# Minibinder swaps against ribonuclease P protein component 4

The target is archaeal ribonuclease P protein component 4.

Target sequence: MKHAKWQQIALERIYRLFELAQQELEKHPQRSKRYVNIALEISKKARARIPDELKTSYCKSCHAYLADGKNADVKKIGRITFVKCRGCGFERKTGRKRGGSEKNGHN

Starting binder sequence: NMKRKVSKRELRRIKRKARRLFKEAGPDDGPEAELAAFKFFFYLNKNYGIEDAEVLKALLAVAEEVAQ

Here is the predicted structure of the unmutated complex.
């Protein structure tokens, strides 16, 4: 749906905030987390879903920005990404295939 | 297209709202300033119907200078 200019604006801000969260992670981890929290607030207010590629870049439990090898362990096995947050211990797997929108067999 | 020109009177009101939002965010150019910028966009869209990204960015640039 391309009509939602408001959602496009919100998504642009969300991407920027994740970029800033990454940049600040080492020097200011609490600021980094605040950037993530703001991106989530924007997502809620604008009803703009967090892009799938960013869903493995933050901890769903503590909202820390996650960088593999620094404060998270990220492993990809096939299409599934396993993410462990070292800060709070939360573990998740994402990227499980859903097969799209169709479930009905047809000729 | 739903673009609207902003009158000088409306611009003054917008600048006043921006000063309030960025004052509440504080002087730091960090996360709270980013939230204030989004709240400003939301305000512009909701109160003036502004949804053109170039207009919103231009008004944000003015607002950031006026507030800081």
């Amino acid at each position: 749906m391309k009509h939602a200019k408001w959602q496009q604006i919100a998504l642009e801000r969300i991407y920027r905030l994740f970029e800033l969260a990454q940049q600040e992670l080492e020097k200011h981890p609490q600021r980094s987390k605040r950037y993530v929290n703001i991106a989530l607030e924007i997502s809620k207010k604008a009803r703009a879903r967090i892009p799938d590629e960013l869903k493995t870049s933050y901890c769903k439990s503590c909202h820390a920005y996650l960088a593999d090898g620094k404060n998270a362990d990220v492993k990809k096995i096939g299409r599934i990404t396993f993410v462990k947050c070292r800060g709070c211990g939360f573990e998740r797997k994402t990227g499980r295939k859903r097969g799209g929108s169709e479930k009905n067999g047809h000729n | 297209n739903m673009k609207r020109k902003v009158s000088k009177r409306e611009l003054r009101r917008i600048k006043r709202k921006a000063r309030r939002l960025f004052k509440e965010a504080g002087p730091d150019d960090g996360p709270e300033a980013e939230l204030a910028a989004f709240k400003f966009f939301f305000y512009l869209n909701k109160n003036y119907g502004i949804e053109d990204a170039e207009v919103l960015k231009a008004l944000l640039a003015v607002a950031e200078e006026v507030a800081q």

All structures here are computed, and every effect on binding is a prediction drawn from them, not a measurement.

## M2L/D28E/E51T

Binder M2 makes no stable target contact, while loop residue D28 forms a salt bridge with target R31 and loop residue E51 rests against target K5. What does M2L/D28E/E51T do?

The variant is a better predicted binder and becomes the running best, carrying all three swaps forward. L2 and E28 have no lasting target partner, T51 still meets K5, and binder F41 gains target R13. The R31 bridge appears dispensable, but no single swap can take the credit.

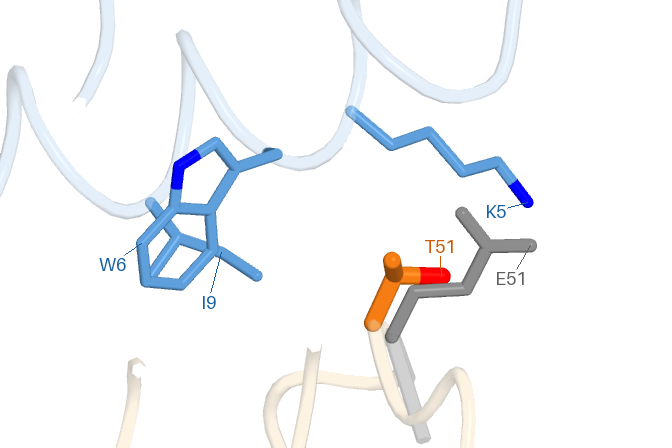
E51T near target K5, W6 and I9, with the old side chain gray, the new one orange and target residues blue. Here and below, any dashes link polar atoms that lie close in one sampled model; only those that persist from model to model count as bonds in the text.

## K17E

K17, in the binder's first helix, has no regular contact with the target. Does reversing its charge with K17E matter?

Predicted binding is essentially unchanged, so K17 stays. E17 finds no target partner either, which probably explains the indifference.

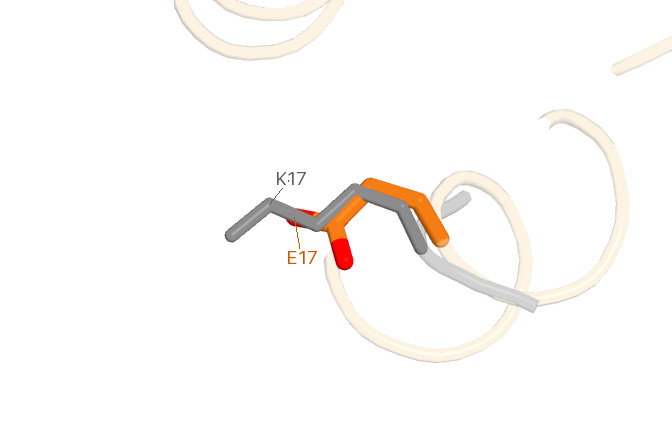
K17E, with no target residue close enough to draw.

## F42M/T51E/A61E

Binder F42, in the second helix, lies against target W6, T51 meets target K5, and third-helix A61 has no stable contact. How does F42M/T51E/A61E fare?

It is a poorer predicted binder than the running best. M42 touches target W6 and K45, E51 only grazes K5 and I9, and E61 stays unengaged. Binder F41 loses target R13, and binder L56 loses target I9. Looser packing may be responsible, though the swaps cannot be separated.

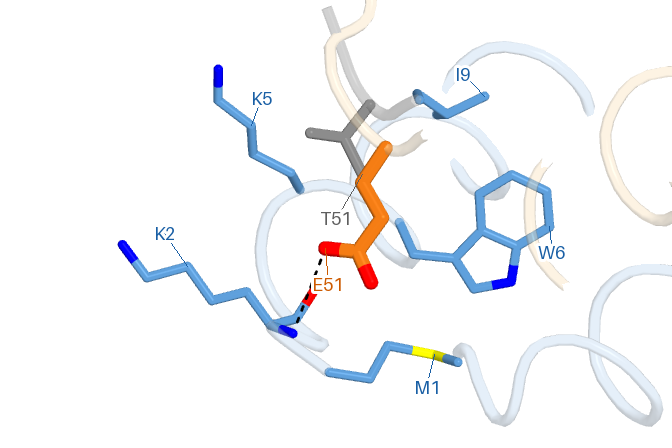
T51E near target M1, K2, K5, W6 and I9.

## L35F/F38Y/L56Y

In the binder's second helix, L35 touches target I38, and F38 sits against target W6, I42 and K45. Third-helix L56 meets target I9. What follows from the larger side chains of L35F/F38Y/L56Y?

Predicted binding is reduced. F35 keeps I38, and Y56 keeps I9 while adding a hydrogen bond to target R13. Y38 touches target E41 and I42 but leaves W6 and K45. Binder F41 also loses R13, and T51 loses target K5. The extra bulk may unsettle the fit.

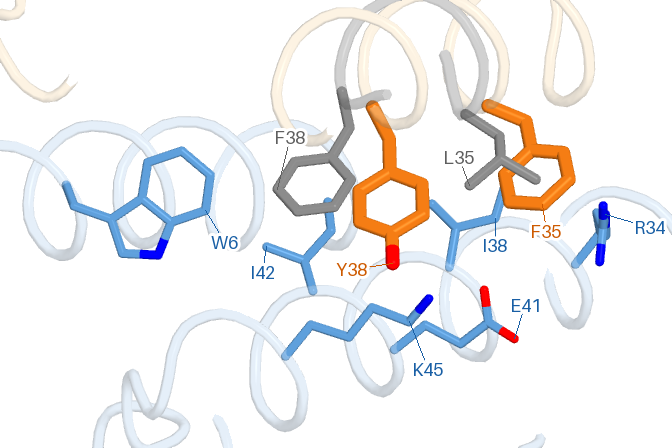
F38Y and L35F near target W6, R34, I38, E41, I42 and K45.

## E34Q/L35I/F42L

Binder E34, in the second helix, forms salt bridges with target R13 and R16 and touches target L17 and L20. Binder L35 and F42 meet target I38 and W6, respectively. How does E34Q/L35I/F42L compare?

By the model, it is far less likely to bind, and no reliable placement emerges. Glutamine resembles glutamate in shape but cannot form salt bridges. That may matter, as may the two reshaped hydrophobic side chains.

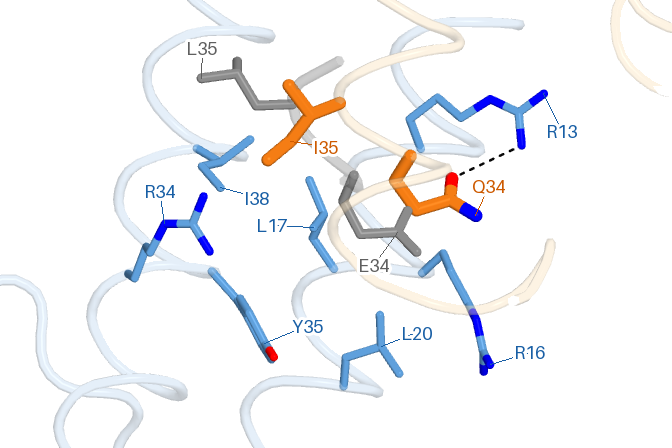
E34Q and L35I near target R13, R16, L17, L20, R34, Y35 and I38.

## P31E/E34L/F38L

Binder P31, early in the second helix, rests on target R31, R34 and Y35. Binder E34 pairs with target R13 and R16, and F38 meets target W6, I42 and K45. What happens with P31E/E34L/F38L?

Predicted binding is sharply reduced, and the model cannot settle on a complex. A rigid proline, an acid facing arginines and an aromatic ring all go at once, so any of them could contribute.

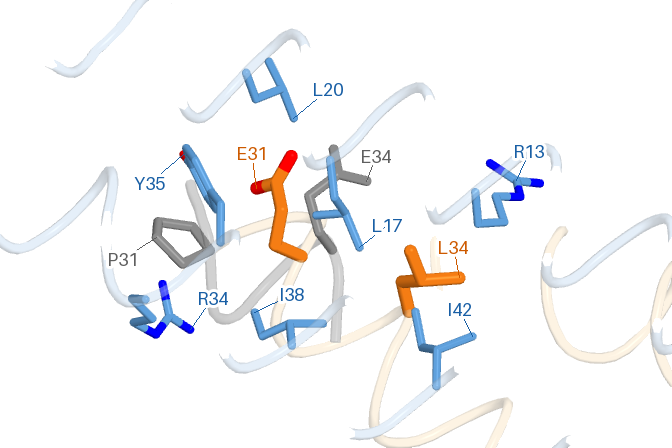
P31E and E34L near target R13, L17, L20, R34, Y35, I38 and I42.

## L35A/F38E/L56F

Binder L35 touches target I38, F38 touches target W6, I42 and K45, and L56 touches target I9. How does this patch respond to L35A/F38E/L56F?

The result is a much poorer predicted binder with no dependable pose. Alanine offers little surface, and glutamate brings charge to a largely hydrophobic site. Both are plausible costs, and the share of L56F is unknown.

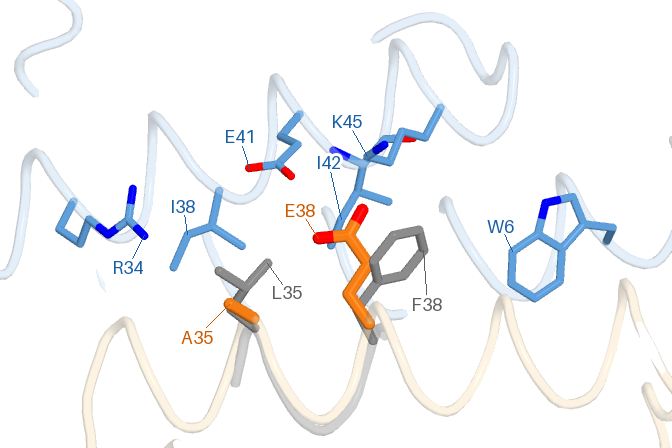
F38E and L35A near target W6, R34, I38, E41, I42 and K45, with the variant laid onto the earlier design's pose.

## E34R

Binder E34 bridges to target R13 and R16, beside target L17 and L20. What does the opposite charge, E34R, do?

The variant is less likely to bind, by the model. It adopts a different pose, in which binder R34 forms a salt bridge with target E12. Repulsion from the target's arginines probably disfavors the earlier arrangement, and the new pairing does not seem to compensate.

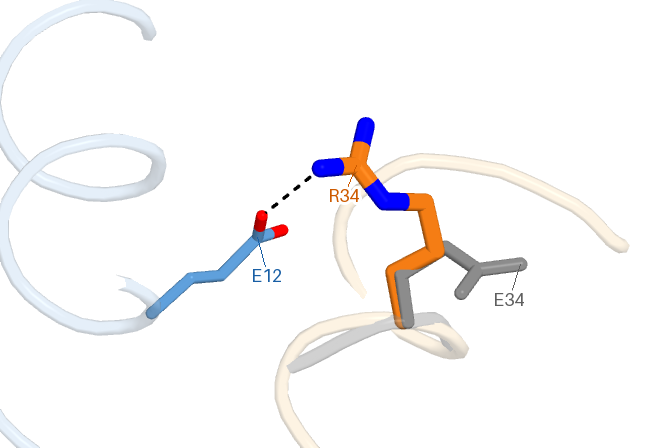
E34R near target E12, with the old binder laid onto the new pose.

## L35V/F38H/T51W

Binder L35 lies against target I38, F38 against target W6, I42 and K45, and T51 against target K5. Where does L35V/F38H/T51W lead?

Predicted binding is greatly reduced, with no trustworthy structure for the complex. Valine is shorter than leucine, histidine more polar than phenylalanine, and tryptophan much bulkier than threonine. Any of these could disturb packing.

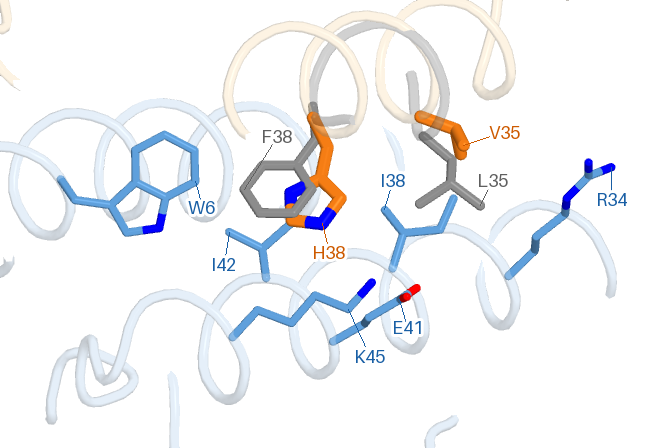
F38H and L35V near target W6, R34, I38, E41, I42 and K45.

## F41A

Binder F41, in the second helix, spans target W6, I9 and R13. What is the effect of trimming it with F41A?

This makes a poorer predicted binder. A41 touches only W6, suggesting that a methyl group is too short to fill the space along this target helix.

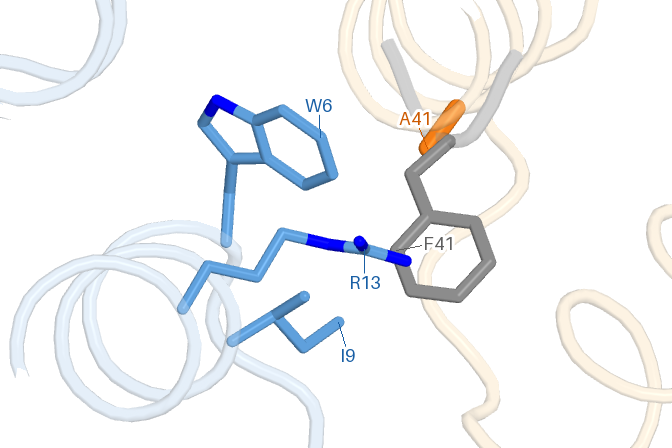
F41A near target W6, I9 and R13.

## L35V/F38Y/N45W

Along the binder's second helix, L35 meets target I38, F38 meets target W6, I42 and K45, and N45 also meets W6. What comes of L35V/F38Y/N45W?

The model finds it much less likely to bind and cannot place it with confidence. The earlier variant containing F38Y kept a pose, so the shorter valine or the bulky tryptophan may add to the trouble here.

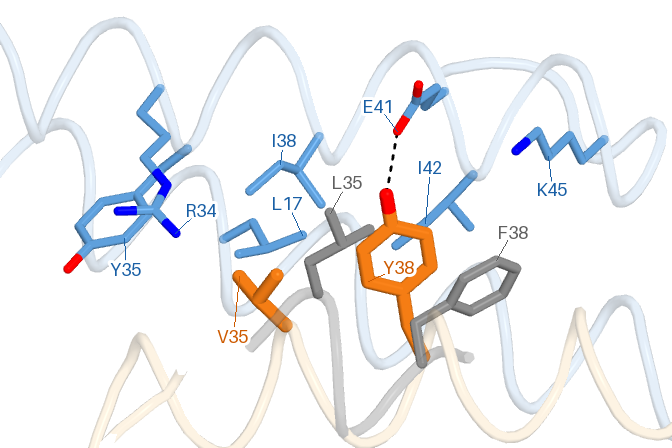
F38Y and L35V near target L17, R34, Y35, I38, E41, I42 and K45.

## F41M

The ring of binder F41 contacts target W6, I9 and R13. How does the flexible chain of F41M compare?

Predicted binding stays about level, and the running best keeps F41. M41 reaches W6 and R13. Binder A53 picks up I9, L56 moves from I9 to W6, and T51 loses target K5. Alongside F41A, this suggests that hydrophobic bulk matters more here than aromaticity.

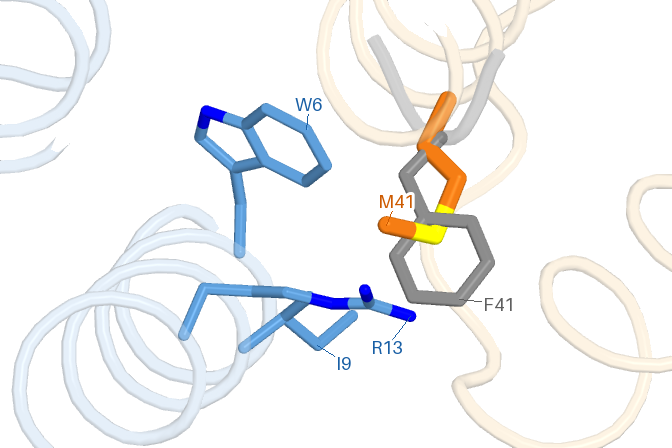
F41M near target W6, I9 and R13.

## G30V/E34V/F38M

Binder G30, at the start of the second helix, only brushes target R31 and Y35. Binder E34 pairs with target R13 and R16, and F38 rests on target W6, I42 and K45. How does G30V/E34V/F38M turn out?

It is a far poorer predicted binder, without a convincing pose. Losing the acid or the ring could explain this, and valine may also resist a backbone shape that glycine allows.

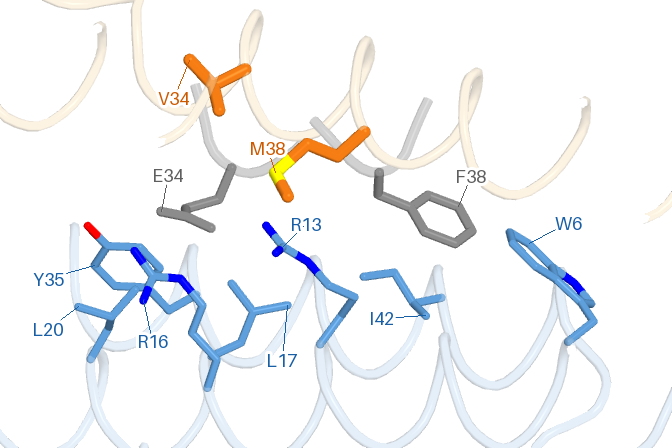
E34V and F38M near target W6, R13, R16, L17, L20, Y35 and I42, with the variant laid onto the earlier design's pose.

## F42I

Binder F42 presses against target W6. What changes with F42I, which is branched but still hydrophobic?

Predicted binding is reduced. I42 still touches W6, and binder F38 gains target A10. However, binder F38, F41 and L56 lose target K45, R13 and I9, respectively. The flat ring may help seat its neighbors, which would fit the poorer predictions for variants with methionine or leucine here.

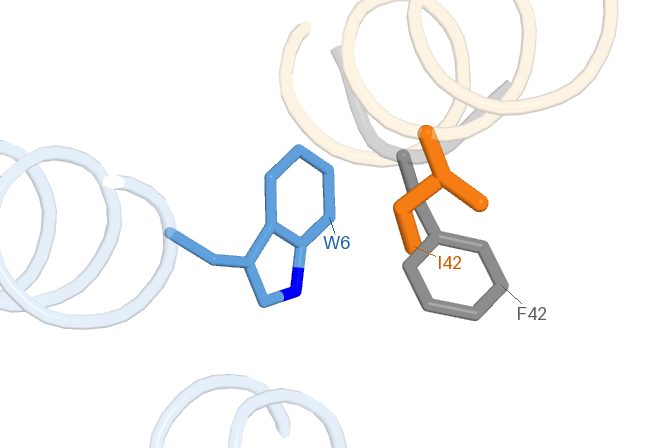
F42I beside target W6.

## F38V

Binder F38 reaches target W6, I42 and K45. What does F38V do on its own?

By the model, binding becomes far less likely, and no reliable pose remains. Valine probably cannot span the two target helices as the ring does, and it is less suited to a helix. This isolates position 38 as sensitive, consistent with every combination that altered it.

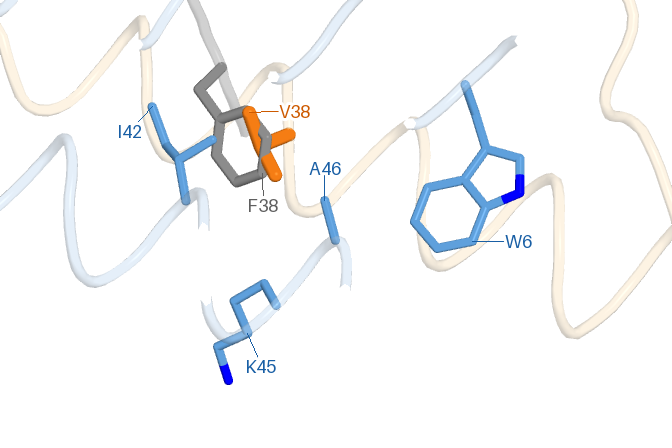
F38V near target W6, I42, K45 and A46.

## E32R

Binder E32, in the second helix, forms a salt bridge with target R34. How much does E32R change things?

Predicted binding is severely reduced, and the binder's position becomes uncertain. The swap would set one arginine against another, likely turning attraction into repulsion.

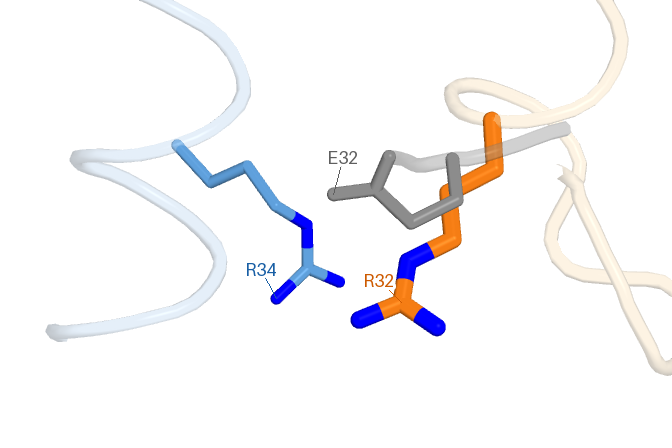
E32R beside target R34.

## L21E

L21, in the binder's first helix, makes no stable contact with the target. What does adding an acid with L21E do?

The variant is a much better predicted binder and becomes the running best. E21 has no regular target contact either, but the pose shifts. Binder E28 and D29 gain salt bridges with target R34, and D29 hydrogen-bonds to target Y35. Binder P31 leaves target R31 and R34, and binder E34 leaves target L17. The effect seems indirect, perhaps through repositioning of the acidic loop. Added negative charge alone is an unlikely explanation, since K17E made little difference.

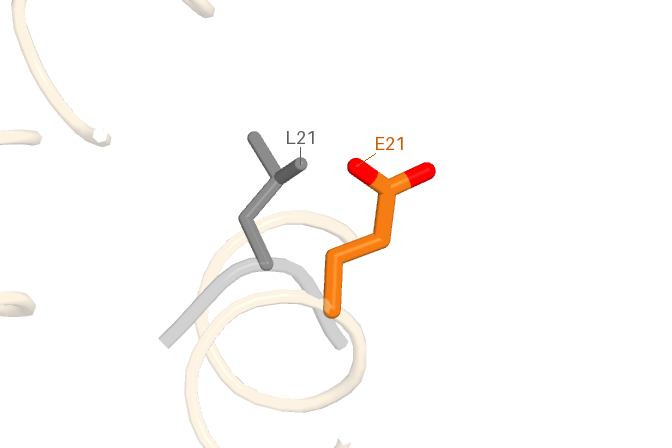
L21E, with the old binder laid onto the new pose and no target residue close enough to draw.

## L60A

In the running best, third-helix L60 lies against target R13. What happens when L60A shortens it?

This is a poorer predicted binder, so L60 stays. A60 makes no lasting contact, and binder E28 loses its bridge to target R34. Leucine probably supports the pose by covering the hydrocarbon stem of R13.

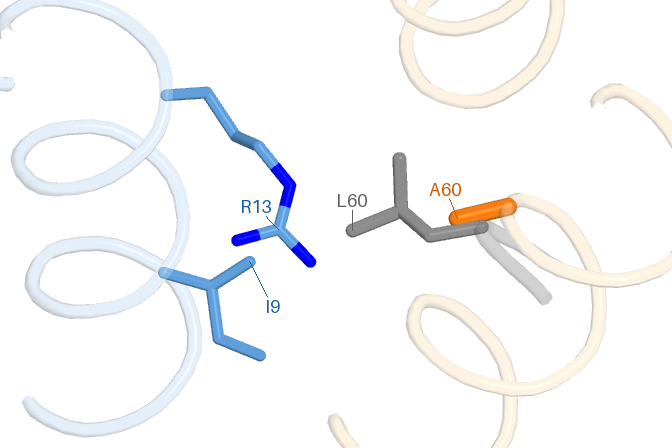
L60A near target I9 and R13.

## M2L/L21E/D28E/E51T together

The overall best design carries these four swaps. It is a far better predicted binder than the start, with a confidently modeled interface.

Final binder sequence: NLKRKVSKRELRRIKRKARREFKEAGPEDGPEAELAAFKFFFYLNKNYGITDAEVLKALLAVAEEVAQ

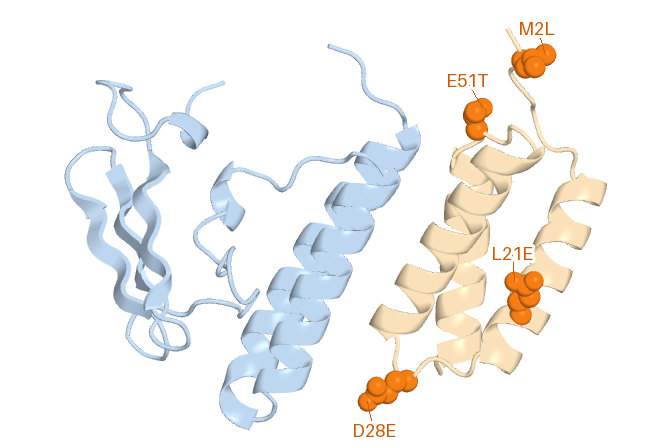
The whole final complex, with the target pale blue, the binder pale orange and side chains that differ from the start as orange spheres.

## What this target wants from a binder

The predictions favor large hydrophobic side chains against the target's helices. Binder F38 is central, contacting target I9, A10, R13 and I42 in the final model. Binder F42 meets target W6, K45 and A46, and phenylalanine is preferred at both positions. Binder position 41, beside W6, accepts phenylalanine or methionine, while L60 provides reach to R13. Binder L35 covers target I38, and L56 covers W6 and I9, though neither was tested alone.

They also favor acids facing the target's arginines: binder E34 at target R13, and binder E28, D29 and E32 at target R34. Glutamate at binder position 21 helps in the model without a direct contact.

The changes to avoid, on these predictions, are arginine at binder positions 32 or 34, small side chains at 38, 41 or 60, and isoleucine at 42.